The target was an Acb2/Tad1 hairpin domain-containing protein, possibly a single domain of it. The site was a mostly helical surface of mixed charged, polar and hydrophobic side chains, and the binder was a helical minibinder of 78 residues.

Target sequence: MENQHQKIKGYRDLSQEELDLMNEIKKQGQVLEDLVKKLRERGNSQFIEAKNHGVETEDWSENHRLLQARPLRWINIAEDHLQQGLMALTRAVAQPTTF

Starting binder sequence: GEGERQAFIRWLRRYAREQAALPDPDDELLHIIDFTEPAAEKKAEPSLRFIAAALLERSERPAARPLYEELEAYLRTL

In silico complex, binder last:
């Protein structure tokens, strides 16, 4: 009989409850990833539409607004913080005693 | 002036090629670059000024000073 969990250096064996929590974290992470993708697609579409409007009408005001609001920058910031938060949740379940 | 505008556009096209060749390009930056060609074609100088300012705001300028001298020269003509 082999226990594959005992071969992971720096980690203890996880209970079934802890494994279920790990799977829940992964599920919520996928939900958050999908939301980030949706907002990124929206931001990309807004830039494209603003450019097309400027080309068609010579009204660049929406393009200038997007350059100042920087929605894609804020989406990138949010993505990083959400990934880090999910990593911390995983650590809270696994409870390694190393740095 | 027209000389500074053309130098800025040449610099931007070179910069665009470099950014697009990255394995994970910055999509906001690519939109800024993609906006440049129609603004330049229409000679929309206020829009070109917004583009230049946006690029300067995003850059880590000290390590890339020679790359930004053309951009700074263009901004002085606005």
């Amino acid at each position: 009989m082999e226990n594959q969990h005992q071969k992971i250096k720096g980690y203890r064996d996880l209970s079934q409850e802890e494994l279920d929590l790990m799977n829940e974290i992964k599920k919520q992470g996928q939900v958050l990833e999908d939301l980030v993708k949706k907002l990124r697609e929206r931001g990309n579409s807004q830039f494209i539409e603003a450019k097309n409007h400027g080309v068609e009408t010579e009204d660049w005001s929406e393009n200038h607004r997007l350059l100042q609001a920087r929605p894609l920058r804020w989406i990138n910031i949010a993505e990083d913080h959400l990934q880090q938060g999910l990593m911390a949740l995983t650590r809270a379940v696994a409870q390694p005693t190393t740095f | 002036g027209e000389g500074e505008r053309q130098a800025f556009i040449r610099w931007l096209r070179r910069y665009a090629r470099e950014q697009a060749a990255l394995p994970d390009p910055d999509d906001e930056l690519l939109h800024i670059i993609d906006f440049t060609e129609p603004a330049a074609e229409k000679k929309a100088e206020p829009s070109l000024r917004f583009i230049a300012a946006a690029l300067l705001e995003r850059s880590e300028r000290p390590a890339a000073r020679p790359l930004y001298e053309e951009l700074e020269a263009y901004l002085r003509t606005l």

On the target, R40, N44, F47, I48, K51, V55, N63, H64, L67 and L72 lay in helices, and W60 and R70 in loops. The starting binder faced them with D27, E28, H31, I32, D34 and F35 from helix 2, and S47, F50, E57 and R58 from helix 3. All structures were modelled, and every effect on binding was predicted from them rather than measured. Mutations were always in the binder, and each variant was built on and compared with the best design so far, the baseline.

The first variant combined D27L, I32D and S47L and was predicted to destabilize the complex. Binder D27 had formed a salt bridge with target R40 and a hydrogen bond to N44, I32 had rested against target L67, and S47 had hydrogen-bonded to target H64. The variant could not be placed reliably. Setting leucines against polar partners and a charge against a leucine probably mismatched the surfaces, although the effects could not be separated.

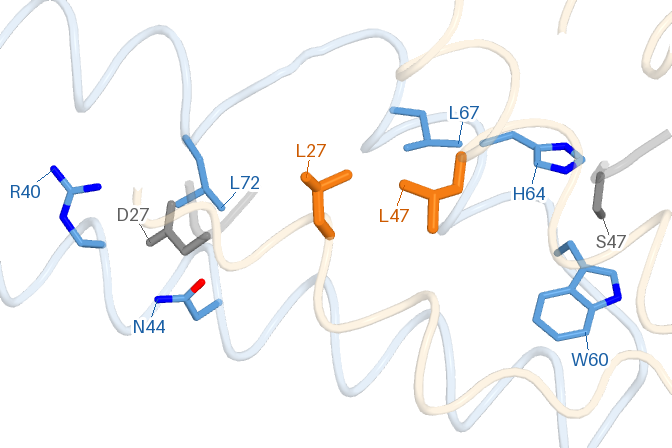
S47L and D27L laid onto the earlier pose near target R40, N44 and H64, with old side chains in gray, new ones in orange and target residues in blue. Here and below, any dashes link polar atoms that lie close in one sampled model; the text goes by what most predictions agree on, which may be fewer bonds.

Together, H31V, D34Y and R58E were also predicted to destabilize the complex. Binder H31 had lain against target N44, F47 and I48 while hydrogen-bonding to N44, and D34 had paired with target K51. Binder R58 had been near the like-charged target R70, so glutamate there looked electrostatically reasonable. No dependable binding mode emerged, and any benefit of the charge reversal was hidden in the combination.

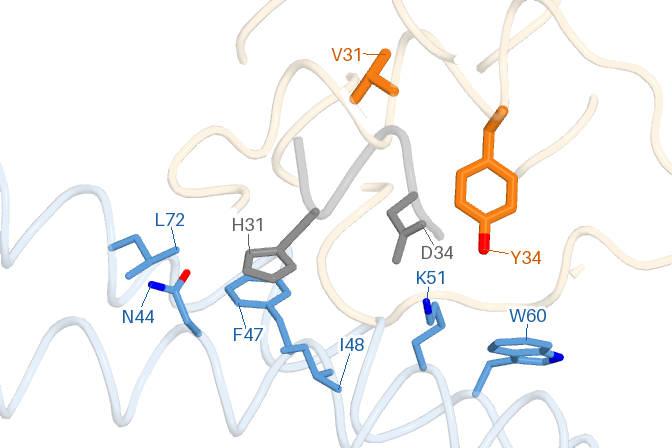
H31V and D34Y laid onto the earlier pose, with target N44, F47, I48 and K51.

H31V alone was predicted to be destabilizing and left the binder's position uncertain. Valine cannot form the side-chain hydrogen bond to target N44, and it was probably too short to cover F47 and I48 as the imidazole ring had. Its branched side chain is also less suited to a helix.

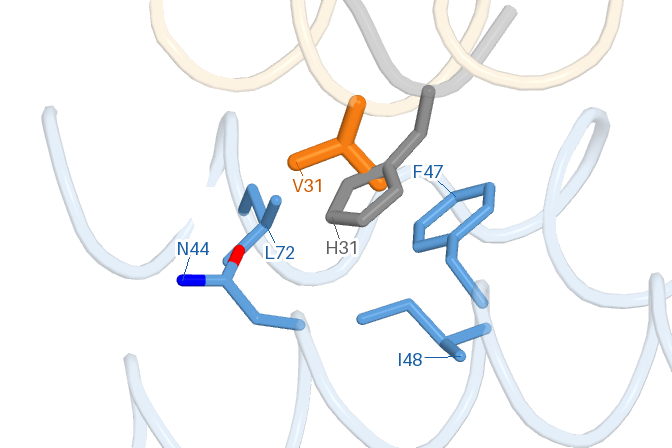
H31V beside target N44, F47, I48 and L72.

The prediction for F50D, in helix 3, was a less stable complex. The phenylalanine had leaned on target H64, whereas the aspartate variant had no trustworthy pose. A small, charged side chain presumably could not replace the broad ring surface. The starting design remained the baseline.

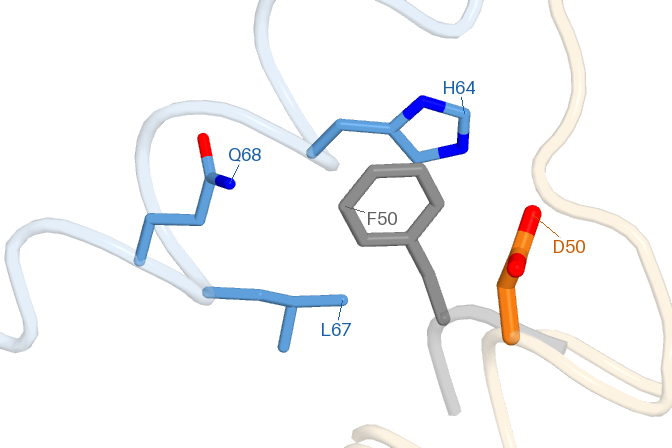
F50D laid onto the earlier pose, with target H64, L67 and Q68.

D27E, in helix 2, was predicted to stabilize the complex greatly. Glutamate kept the salt bridge to target R40 and the hydrogen bond to N44, and it also packed against R40. Elsewhere, binder K42 reached target V55, F50 reached target L67, and R58 hydrogen-bonded to the L67 backbone. The extra methylene may have preserved the polar pairing while letting both helices settle more favorably. D27E was carried forward.

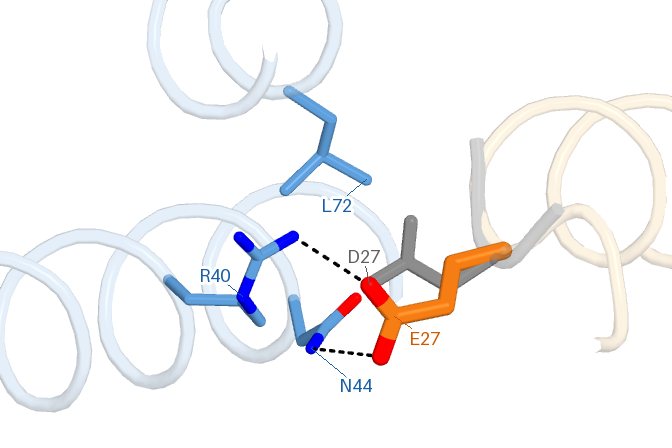
D27E beside target R40, N44 and L72.

A variant carrying E28W, F35D and I51A was predicted to destabilize the complex severely. In the baseline, binder E28 formed a salt bridge with target R70, F35 nestled among target W60, N63, H64 and L67, and I51 only grazed L67. The new contacts could not be determined with confidence. Losing the charge pair and putting a carboxylate in place of a well-packed ring were both plausible causes, but neither was isolated.

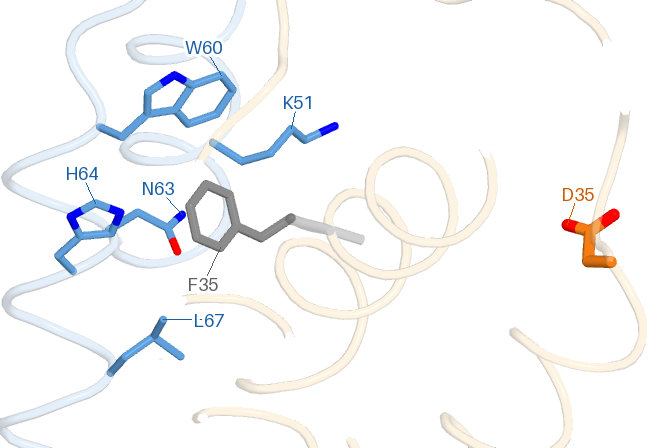
F35D laid onto the earlier pose, with target W60, N63, H64 and L67.

For F35M, S47P and E60D together, the prediction was strong destabilization. Binder M35 retained target N63 and L67 but lost W60 and H64. P47 still touched target W60, as serine had in this baseline, but lacked the hydrogen bond to H64. Binder position 60, in a loop, made no lasting contact in either form. New interactions, including a salt bridge from binder E37 to target K51, came with a loss of packing by binder E27, P38 and K42.

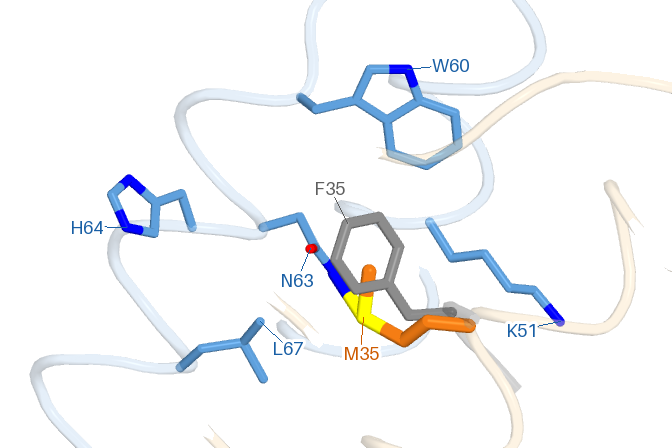
F35M among target K51, W60, N63, H64 and L67.

By itself, S47P was predicted to destabilize the complex strongly, so it could have accounted for the preceding result. Proline stayed against target W60 but had no hydroxyl to offer H64, and binder K42 lost contact with target V55. In this background, apparently, nothing made up for the missing hydrogen bond.

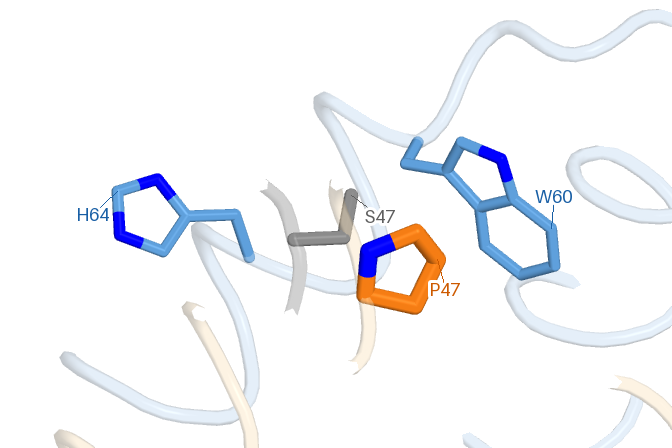
S47P beside target W60 and H64.

P38A, in helix 2, was predicted to stabilize the complex. Proline had touched target K51, V55 and W60, and alanine kept K51 and W60. Binder K42 moved from target V55 to E58 and W60, and binder A44 also met W60. Alanine restores the backbone NH that proline lacks, so a more regular helix may have positioned its neighbors better. The baseline now held D27E and P38A.

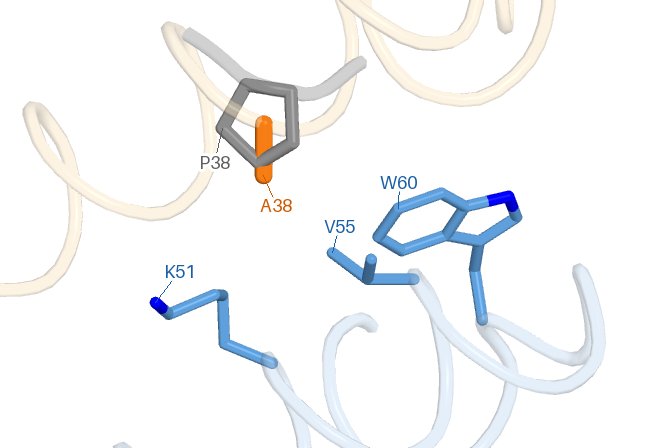
P38A beside target K51, V55 and W60.

Combining K42W, S47H and F50H gave a predicted destabilization. Binder W42 touched target V55 instead of E58 and W60. H47 packed against target W60, N63 and H64 and hydrogen-bonded to N63 and H64, where serine had only bonded to H64. H50, however, kept target H64 without phenylalanine's reach to L67 and Q68, and binder A38 lost target W60. The added polar contacts may have been worth less than the hydrophobic packing given up.

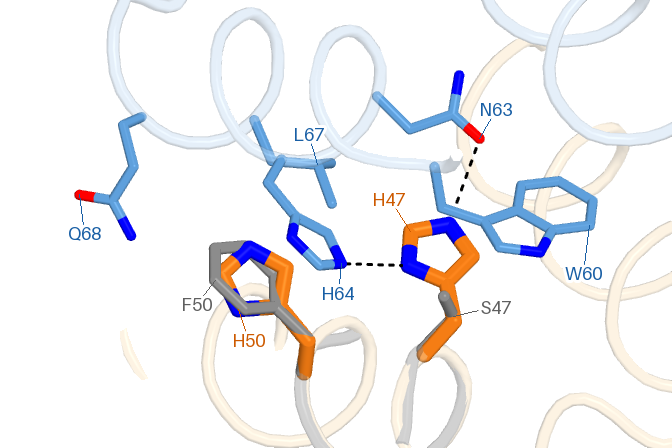
S47H and F50H with target W60, N63, H64, L67 and Q68.

The variant with E27M, E28L and F50W was predicted to destabilize the complex greatly, and no reliable arrangement was found for it. The nonpolar replacements in helix 2 could not form salt bridges to target R40 and R70, and tryptophan may have crowded the space beside target H64 and L67. The result was consistent with a need for the acidic side chains, though it did not test them separately.

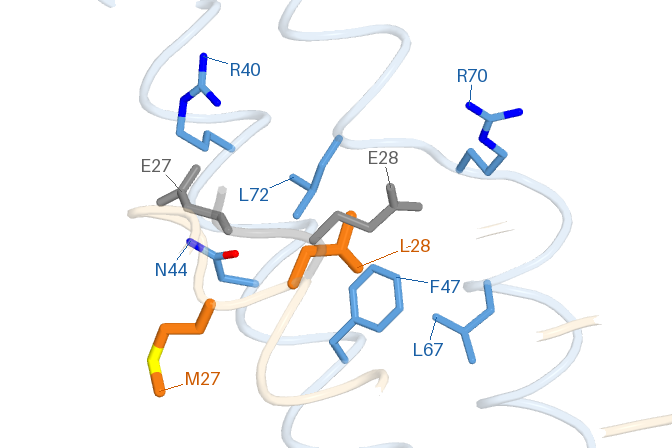
E27M and E28L with target R40, N44, R70 and L72.

F35M alone was predicted to leave stability essentially unchanged. Methionine kept target N63 and L67 and exchanged W60 and H64 for F47. Meanwhile, binder S47 touched target W60, and binder E60 formed a salt bridge with target R70. A flexible hydrophobic chain seemed to serve about as well as the ring, but the mutation was not adopted at this step.

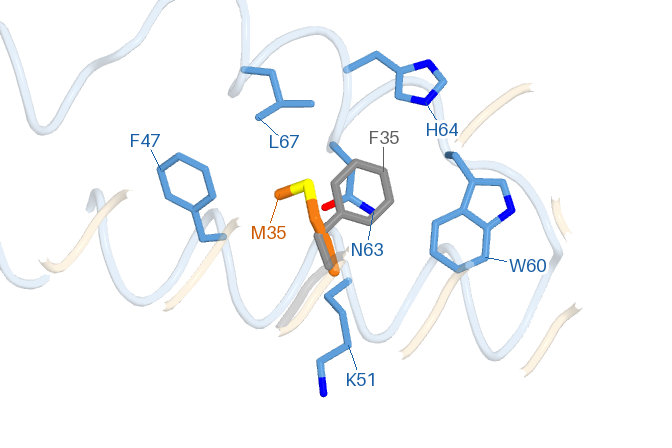
F35M among target F47, W60, N63, H64 and L67.

R10E, in helix 1, was predicted to be roughly neutral. Neither arginine nor glutamate engaged the target consistently, which probably explained why reversing the charge mattered so little. The baseline kept R10.

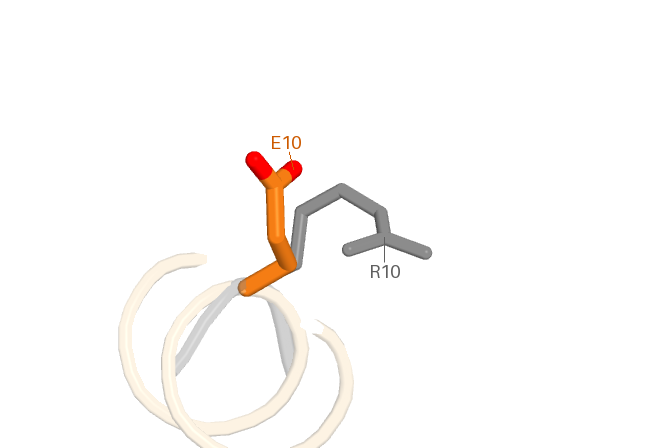
R10E, with no target residue near enough to be drawn.

F35M, S47P and P66R together were predicted to stabilize the complex. Binder M35 again lay against target F47, N63 and L67, and P47 traded the hydrogen bond to target H64 for contact with W60. Binder F50 spread onto target W60 and N63, K42 returned from target E58 and W60 to V55, and A38 lost W60. Position 66, in helix 4, had no persistent target contact before or after.

The contacts did not fully explain this, since F35M alone had been neutral and S47P had been strongly unfavorable before P38A was present. The altered helix 2 may have made room for repacking around target W60, or removing a proline from helix 4 may have helped the fold, but no variant isolated either effect. All three mutations joined the baseline.

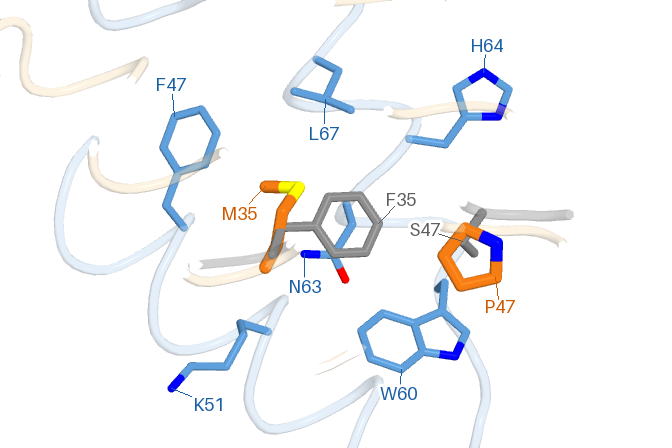
F35M and S47P with target F47, W60, N63, H64 and L67.

With E28W, P47F and F50H, a large destabilization was predicted. Binder W28 lost the salt bridge to target R70 and only brushed target F47, R70 and L72. The new phenylalanine at binder position 47 covered target W60, N63 and H64, but H50 withdrew from W60, N63 and L67, touching and hydrogen-bonding to H64 alone. As in the earlier variant containing F50H, broader contact at position 47 apparently did not offset losses elsewhere.

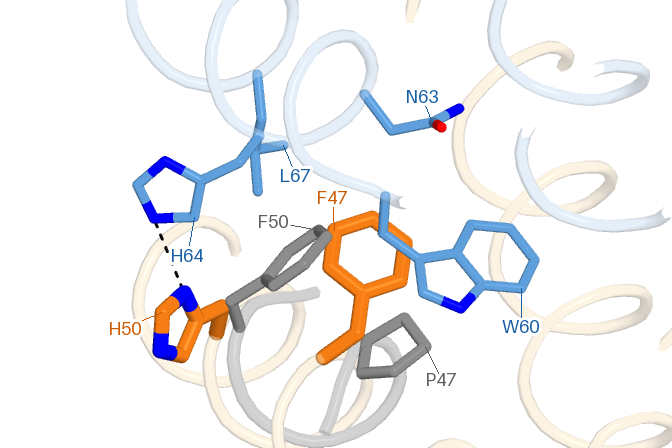
F50H and P47F with target W60, N63, H64 and L67.

I32E, in helix 2, was predicted to destabilize the complex sharply. Isoleucine had packed against target L67, whereas glutamate found no steady partner and the binder adopted a different pose. The cost of burying a charge against leucine was the likely reason, and the baseline kept I32.

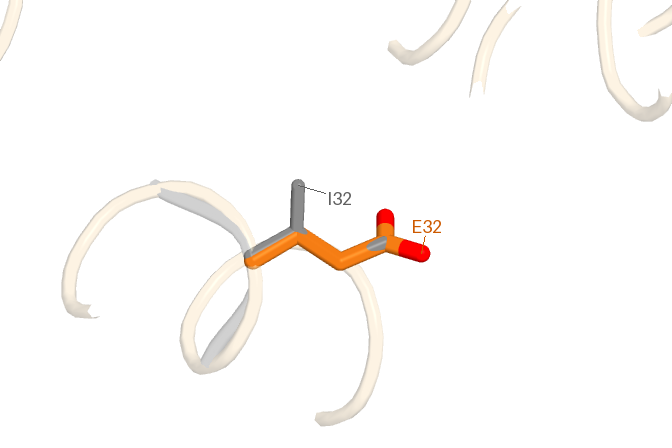
I32E with the old binder laid onto the new pose and no target residue near enough to be drawn.

The best design overall carried D27E, F35M, P38A, S47P and P66R. It was predicted to form a far more stable complex than the starting design, and its interface was modelled with confidence.

Final binder sequence: GEGERQAFIRWLRRYAREQAALPDPDEELLHIIDMTEAAAEKKAEPPLRFIAAALLERSERPAARRLYEELEAYLRTL

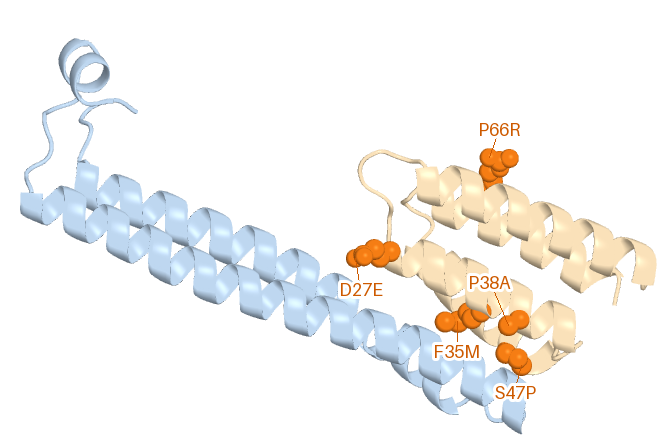
The whole final complex, with the target in pale blue, the binder in pale orange and side chains that differ from the start as orange spheres.

Overall, the predictions favored a binder whose helices 2 and 3 met the target's basic residues with acids and its nonpolar surface with hydrophobic side chains. Glutamate at binder position 27, facing target R40 and N44, was much preferred to aspartate. Binder E28 and D34 paired with target R70 and K51, although they were changed only in combinations. Histidine at 31 suited the mixed surface of target N44, F47 and I48. Around target L67, the favored binder residues were isoleucine at 32, methionine or phenylalanine at 35, and phenylalanine at 50, with A54 and R58 also in contact. Near target W60, alanine was preferred to proline at binder position 38, while position 47 depended on context: serine was favored earlier, and proline only alongside M35, A38 and R66.

The predictions argued against acidic side chains at binder positions 32 and 50 and against valine at 31. Less directly, they disfavored aspartate at 35, removing the acids at 27, 28 and 34, and giving up hydrophobic coverage of target L67 in exchange for extra hydrogen bonds.